Interviewer: How does an antibody grip a surface of charged side chains with a few hydrophobic patches among them? That is the problem posed by this HD-GYP domain-containing protein from Bacillaceae.

The target sequence: MYFTIYCFTLFSNIENNGILDCVLYHHERFDGRGYPNQLKGNDIPLSARIIAIVDSYDAMTSKRLYRNEFTKEEALNEIKKHKGTQFDPEIAEVFINIIGEELTFH

The starting Fv, numbered sequentially along each chain: VH: EVQLVQSGAEVKKPGSSVKVSCKASGYTFTDANINWVRQAPGQGLEWMGEIAPEYDQTFYAQKFQGRVTITADKSTSTAYMELSSLRSEDTAVYYCARSGIYFIESDAMDYWGQGTTVTVSS VL: DIQMTQSPSSLSASVGDRVTITCRISENIYYGLAWYQQKPGKAPKLLIYAADDLEDGVPSRFSGSGSGTDFTLTISSLQPEDFATYYCQHISGNPLTFGQGTKLEIK

A model of the two together, with the target as the first chain:
């Protein structure tokens, strides 16, 4: 769904492996309790670690059939609380800072 | 409402096996993991392993590797834990517990079964 | 494996007291810690997840704090129904482990 569009949009201008890695491994967890290969930490390709956070944020802030959408602040707090478990803690921190200020500053 | 209902108490002889069931209801079974945690008399909680039913993926504590098998039947929303080569020190209450909705939920164990007492005696 | 040390192992307190239980973890787990209450003969009950988030239906006298390697469960005004054993658990990595427990007895 939306994660596939994000993979192509964000990684289309890098090596084909970046897009493939994103699609294959975006369900891996930073703590090694994910799918399909139980990759842990930096063994998870960078593109997959990034898209896991982006896809989660989009899912939380989008209207869904089975729940109300989160506010931006609620979604960022969920990402913060899953640093080191579901998400790469360094990438999550960067994401939180960027979205929390809406845009990159000059 | 979320419920985890476990099979009844068992008395087993050393060297045999026990299989405990945990029937889940009140949520989509494949959206969460089922953990198995035991507690020997007068002792603390000991995690044995878990299953992610969506992918039939298991994780086991090293202490139980080779003796424990955790499975799930998606058609009946039921998880199973089988412990083989039973010893007296396996006498305990065995709990199943739900954890972590896949995507953005806490991995904490928010709902627990009532427990199944397994007694291993000669 | 992640090592966890819970302290104290037991304590006695009076109704109305403020009680603090600690959990120390061998590596940085960020917010990946939960607290459980277990009464005799019952399954554990989740109190706190993600270090400081209160589970629905848990009285507000319970609170969690800390991040990284040092975590605290606080009961701000102890009630008679709070006598129980309390466990911390890391919810990160493999294997999952529980602290050894803190038995809270009411004087």
């Amino acid at each position: 769904m939306y994660f596939t569009i994000y993979c192509f949009t964000l990684f289309s201008n890098i090596e084909n492996n970046g897009i493939l890695d994103c699609v294959l491994y975006h369900h891996e967890r930073f703590d090694g309790r994910g799918y399909p290969n139980q990759l842990k930490g930096n063994d998870i390709p960078l593109s997959a670690r990034i898209i896991a956070i982006v896809d989660s944020y989009d899912a939380m802030t989008s209207k869904r059939l089975y729940r109300n959408e989160f506010t931006k602040e609620e979604a960022l707090n969920e990402i913060k609380k899953h640093k080191g478990t579901q998400f790469d803690p360094e990438i999550a921190e960067v994401f939180i800072n960027i979205i929390g200020e809406e845009l990159t500053f000059h | 409402e979320v419920q985890l209902v476990q099979s009844g108490a068992e008395v087993k002889k050393p060297g045999s096996s026990v299989k405990v069931s945990c029937k889940a209801s009140g949520y989509t079974f494949t959206d969460a993991n089922i953990n198995w945690v035991r507690q020997a008399p007068g002792q603390g909680l000991e995690w044995m392993g878990e299953i992610a039913p969506e992918y039939d993926q298991t994780f086991y504590a090293q202490k139980f590797q080779g003796r424990v098998t955790i499975t799930a039947d998606k058609s009946t929303s039921t998880a199973y834990m089988e412990l083989s080569s039973l010893r007296s020190e396996d006498t305990a209450v065995y709990y199943c517990a739900r954890s972590g909705i896949y995507f953005i939920e806490s991995d904490a164990m928010d709902y627990w079964g009532q427990g199944t007492t397994v007694t291993v005696s000669s | 494996d992640i090592q966890m040390t819970q302290s104290p192992s037991s304590l006695s307190a009076s109704v109305g007291d403020r009680v603090t239980i600690t959990c120390r973890i061998s590596e940085n787990i960020y917010y990946g810690l939960a607290w459980y209450q277990q009464k005799p003969g019952k399954a554990p009950k989740l109190l706190i997840y993600a270090a400081d988030d209160l589970e629905d239906g848990v009285p507000s006298r319970f609170s969690g704090s800390g991040s990284g390697t040092d975590f605290t469960l606080t009961i701000s005004s102890l009630q008679p129904e709070d006598f129980a054993t309390y466990y911390c658990q890391h919810i990160s990595g493999n294997p999952l482990t529980f602290g050894q427990g803190t038995k809270l007895e009411i004087k």

Designer: It has to pair charges and cover nonpolar surface together. All structures and outcomes here are model predictions, untested by experiment.

Interviewer: Take heavy-chain Y55R and D107P with light-chain Y30R. Y55 rests on target Y35, D107 pairs with target R29, and Y30 covers target K83, G84 and P89.

Designer: That is a large predicted loss, with no reliable pose. Removing an acid and adding two arginines plausibly suits this basic site badly. The start remains our template.

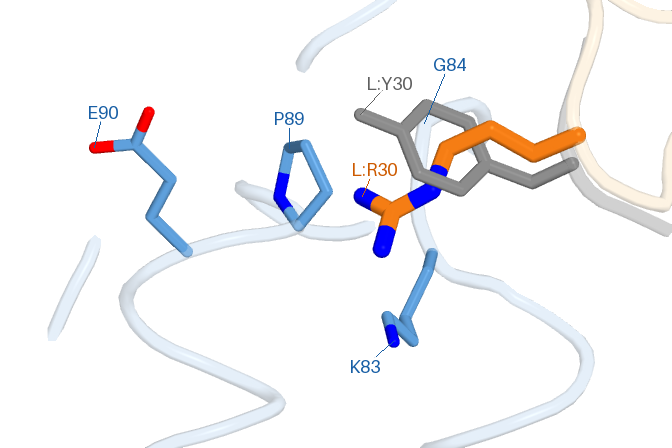
Light-chain Y30R is overlaid near target K83, G84 and P89, with the old side chain gray, the new orange and the target blue. The close-ups each come from a single predicted structure, whose polar contacts are dashed; the text counts only contacts that most of the models share.

Interviewer: What about heavy-chain S106T and light-chain Y31S? S106 grazes target H82, and Y31 lies against target K80 and K81.

Designer: The mutant is a poorer predicted binder, its placement uncertain. Serine may be too small to cover the lysines' hydrocarbon stems.

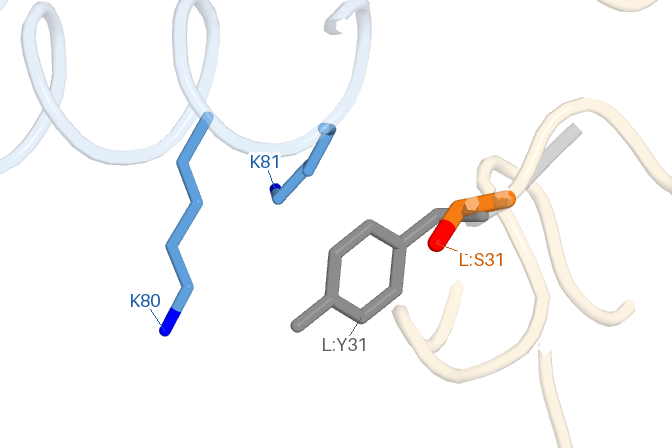
Light-chain Y31S is shown with target K80 and K81.

Interviewer: And heavy-chain Y102P with E105S? Y102 has no lasting contact, while E105 brushes target H82.

Designer: A predicted gain, and both edits enter the template. The backbone of S105 hydrogen-bonds to H82, and P102 skims target Q86. Proline may steady the loop.

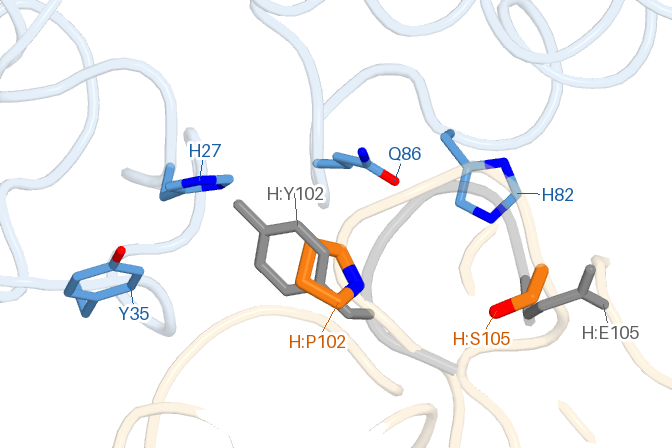
Heavy-chain Y102P and E105S appear with target H82 and Q86.

Interviewer: Suppose heavy-chain Y55Q and light-chain Y31V replace the rings on target Y35 and the K80–K81 pair.

Designer: That is expected to hurt. Q55 still meets Y35, but V31 reaches only K81, and light-chain D52 loses its salt bridge there. Reduced coverage could be the cost.

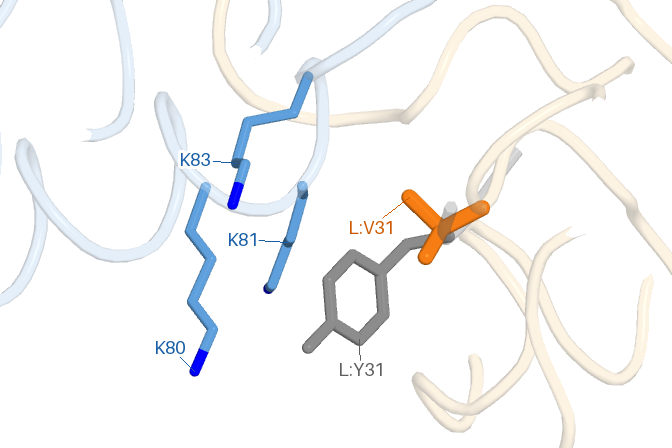
Light-chain Y31V is drawn beside target K80 and K81.

Interviewer: Heavy-chain F103 sits on target A59, and I104 lightly touches target M60, E78, H82 and Q86. What do F103M and I104V do?

Designer: The prediction hardly moves, so the template stays. M103 reaches A59 and M60 while V104 loses contact, perhaps an even trade.

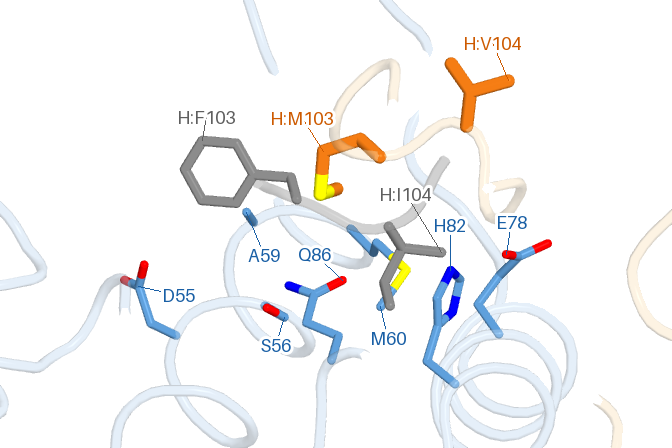
Heavy-chain F103M and I104V are shown near target A59, M60 and H82.

Interviewer: How about heavy-chain F59T and S105H? F59 lies on target R33, G34 and Q38, and S105 bonds to target H82.

Designer: Predicted binding is about level. T59 hydrogen-bonds to Q38, possibly offsetting the lost bonds from position 105 to H82 and light-chain G93 to R33.

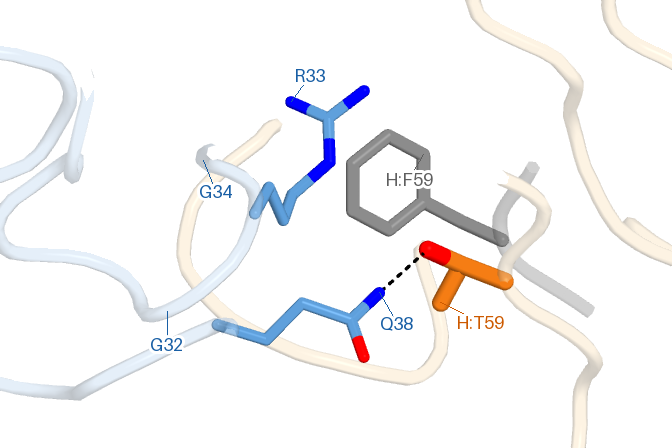
Heavy-chain F59T appears with target R33, G34 and Q38.

Interviewer: Consider light-chain Y31L and D53M. Y31 covers the target lysines, and D53 forms a salt bridge with K81.

Designer: This mutant is much less likely to bind, by the model, and finds no dependable pose. Greasy replacements probably cannot make up for a ring and a charge pair.

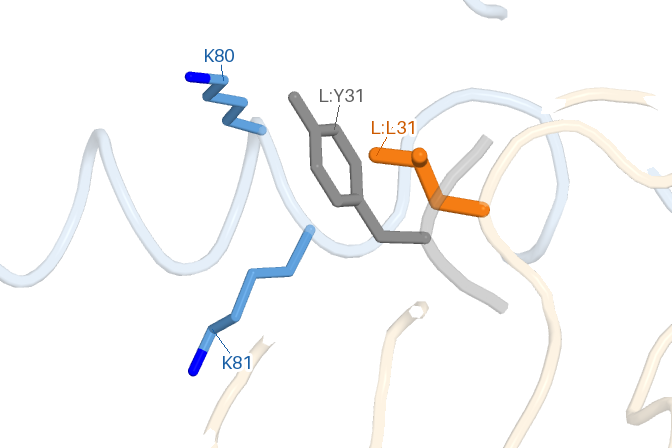
Light-chain Y31L is drawn with target K80 and K81.

Interviewer: What if heavy-chain Y55G and light-chain Y30T remove the rings on target Y35 and on target K83, G84 and P89?

Designer: That is computed to be strongly unfavorable. No pose is trustworthy, presumably because both edges of the interface lose packing.

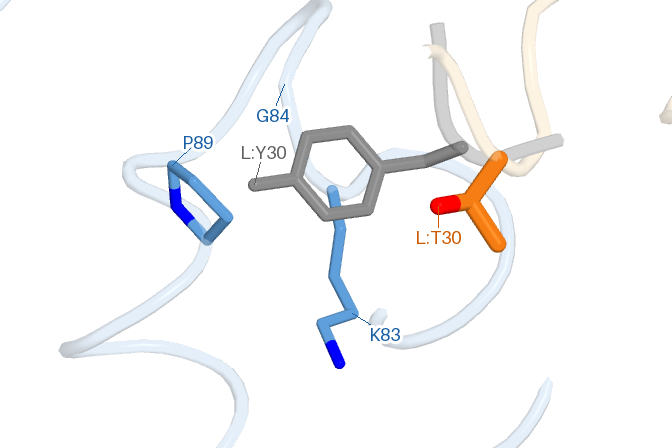
Light-chain Y30T is overlaid beside target K83, G84 and P89.

Interviewer: And light-chain Y31H with L96P? Y31 lies on target K80 and K81, and L96 on target R33.

Designer: A far poorer predicted binder, without a settled pose. Histidine offers less surface and proline may distort its loop; either could be responsible.

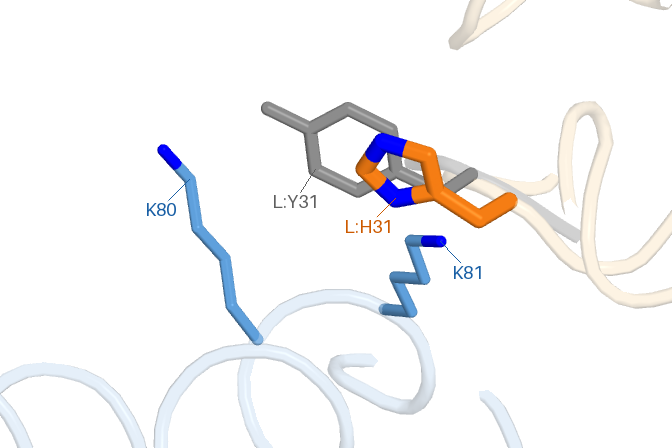
Light-chain Y31H is shown against target K80 and K81.

Interviewer: Take heavy-chain Y55W, at the contact with target Y35, and light-chain Y30F, over target K83, G84 and P89.

Designer: The model sees little difference. Both rings keep their partners, and heavy-chain Q57 gains a hydrogen bond to target Q38. The Y30 hydroxyl looks dispensable.

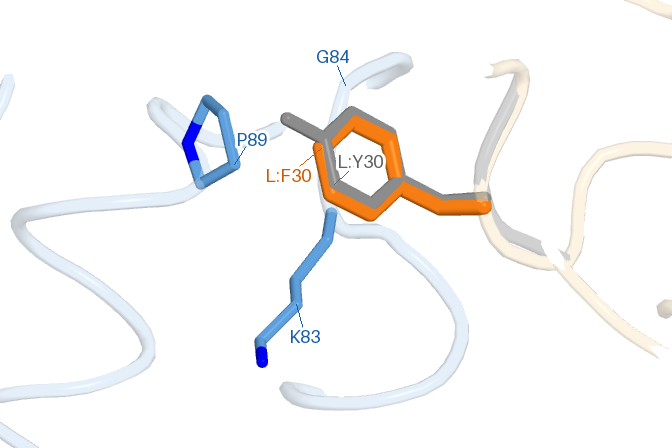
Light-chain Y30F appears with target K83, G84 and P89.

Interviewer: What of heavy-chain E50D and I104L with light-chain I91Y? E50 pairs with target R33, I104 skims the target around M60, and I91 grazes target D31 and T85.

Designer: Together they are expected to help, and all join the template. D50 keeps the salt bridge, L104 meets target R67, and Y91 remains a light contact. Light-chain N94 replaces G93 in bonding to R33, and heavy-chain Q57 bonds to target Q38. The benefit may lie in that rearrangement.

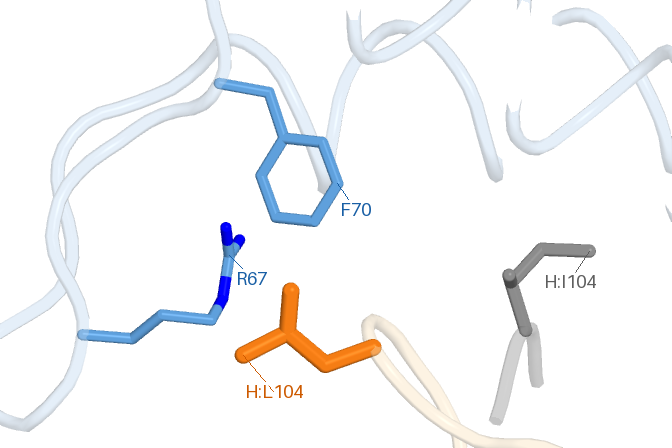
Heavy-chain I104L is shown in overlay with target R67 and F70.

Interviewer: Now heavy-chain Y55W with light-chain Y91S? Y55 packs and hydrogen-bonds with target Y35, while Y91 brushes target D31 and T85.

Designer: A predicted loss. W55 touches target H27 and Y35 without that hydrogen bond, S91 makes only faint contacts, and light-chain N94 loses its bond to target R33. Since tryptophan was tolerated earlier, Y91 may be supporting its loop.

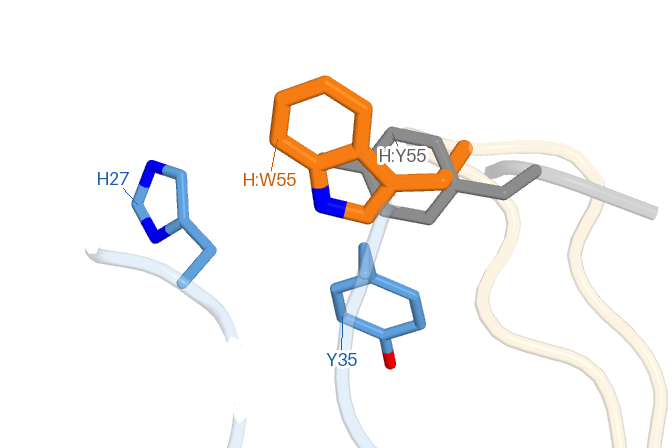
Heavy-chain Y55W is drawn with target H27 and Y35.

Interviewer: Consider heavy-chain L104I and D107Y. L104 touches target R67, and D107 pairs with target R29, close to the target's acidic D31.

Designer: By the model, binding becomes less likely. I104 meets target F70 and E78, and Y107 lies on target R29 and R33. Packing apparently does not replace the salt bridge, though both edits may contribute.

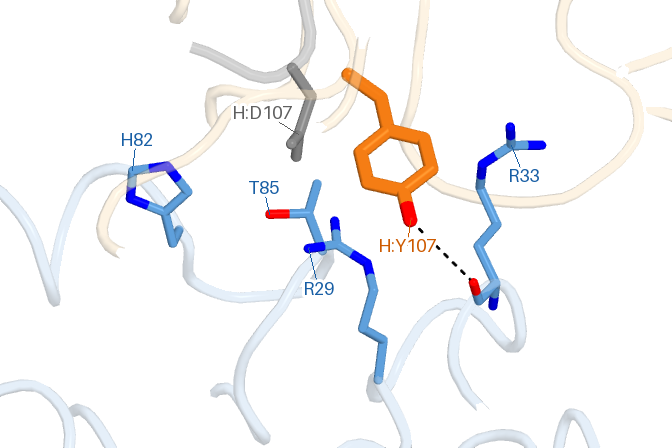
Heavy-chain D107Y appears beside target R29 and R33.

Interviewer: And heavy-chain L104M with light-chain G93Y? L104 rests on target R67, and G93 barely reaches target D31 and R33.

Designer: The pair is computed to be unfavorable. M104 holds no stable contact and Y93 only grazes target G84, so the new bulk seems to buy nothing.

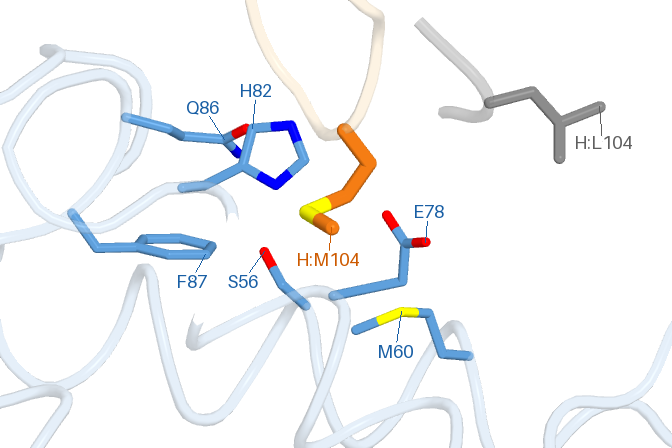
Heavy-chain L104M is shown in overlay near target M60, E78 and H82.

Interviewer: What about heavy-chain I101P and light-chain G32A? I101 has no persistent contact, and G32 just brushes target T85.

Designer: This is a better predicted binder and becomes the template. Neither residue gains contacts, but heavy-chain L104 now packs against target M60 and heavy-chain D107 also pairs with target R33, which light-chain L96 now only skims. Stiffer loops might explain it.

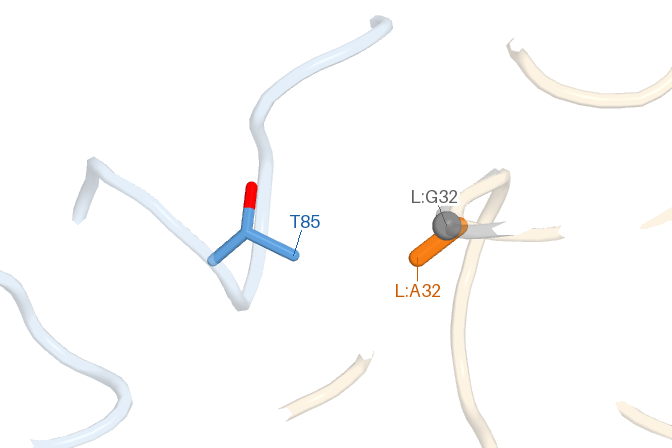
Light-chain G32A is drawn next to target T85.

Interviewer: Take heavy-chain Y55R and F103L. Y55 bonds to target Y35, and F103 covers target A59 and M60.

Designer: Predicted binding is essentially unchanged, and neither is kept. R55 lies on Y35, and L103 shifts to target S56. So arginine at 55 may not have caused the first mutant's loss, though the template differs.

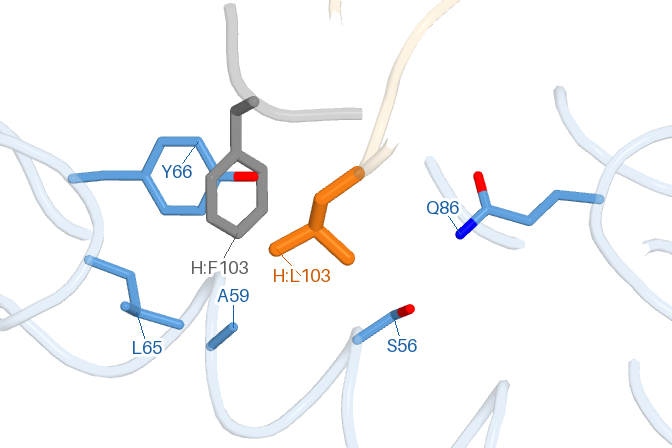
Heavy-chain F103L is shown in overlay near target S56 and A59.

Interviewer: And heavy-chain Y55H with light-chain D52Y and L96V? Y55 bonds to target Y35, D52 pairs with target K81, and L96 skims target R33.

Designer: That is expected to hurt badly. H55 still packs on Y35 and V96 skims R33, but Y52 loses contact. Hydrogen bonds vanish from light-chain A50 to K81 and from heavy-chain Q57 to target R33 and Q38. The missing salt bridge is a plausible contributor.

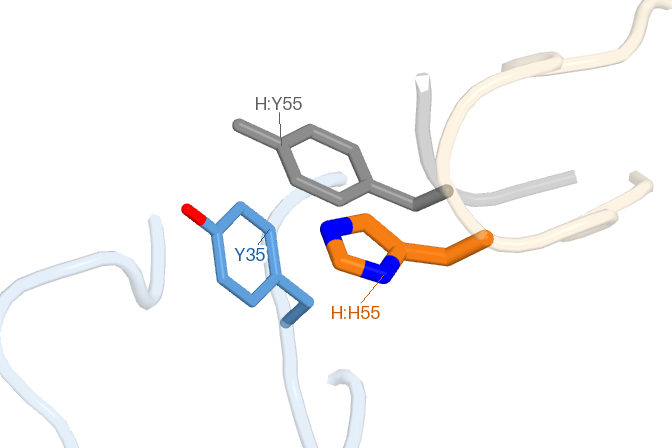
Heavy-chain Y55H appears with target Y35.

Interviewer: Which design comes out best?

Designer: The one carrying heavy-chain E50D, I101P, Y102P, I104L and E105S with light-chain G32A and I91Y. It is a far better predicted binder than the start, with a moderately confident interface.

Its sequence: VH: EVQLVQSGAEVKKPGSSVKVSCKASGYTFTDANINWVRQAPGQGLEWMGDIAPEYDQTFYAQKFQGRVTITADKSTSTAYMELSSLRSEDTAVYYCARSGPPFLSSDAMDYWGQGTTVTVSS VL: DIQMTQSPSSLSASVGDRVTITCRISENIYYALAWYQQKPGKAPKLLIYAADDLEDGVPSRFSGSGSGTDFTLTISSLQPEDFATYYCQHYSGNPLTFGQGTKLEIK

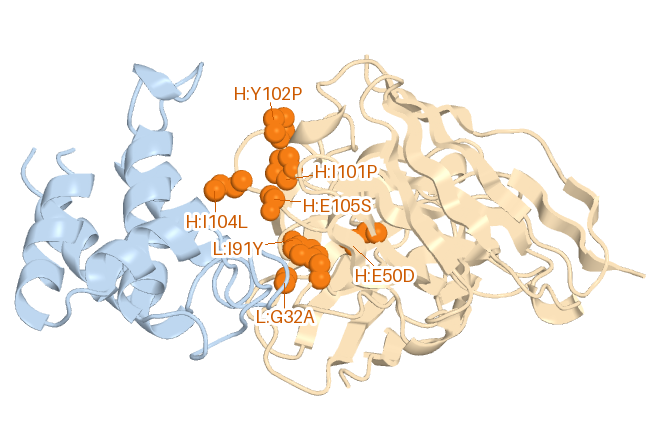
The final complex shows the target in pale blue, the binder in pale orange and the changed side chains as orange spheres.

Interviewer: What does this target want from a binder?

Designer: The predictions favor acids facing its basic residues: heavy-chain D50 and D107 at target R33 and R29, and light-chain D52 and D53 at target K81. They favor aromatic rings at light-chain 30 and 31, over the target's lysine stems and P89, and a large side chain at heavy-chain 55 against target Y35.

Hydrophobic residues at heavy-chain 103 and 104 cover target A59 and M60, apparently helped by prolines just before them. Hydrogen bonds complete the fit: heavy-chain Q57 to target Q38, the heavy-chain S105 backbone to target H82, and light-chain N94 to target R33.

The model disfavors mutants that neutralize those acids or replace the light-chain rings with smaller or charged side chains. Because the edits come in groups, each position's share remains an inference.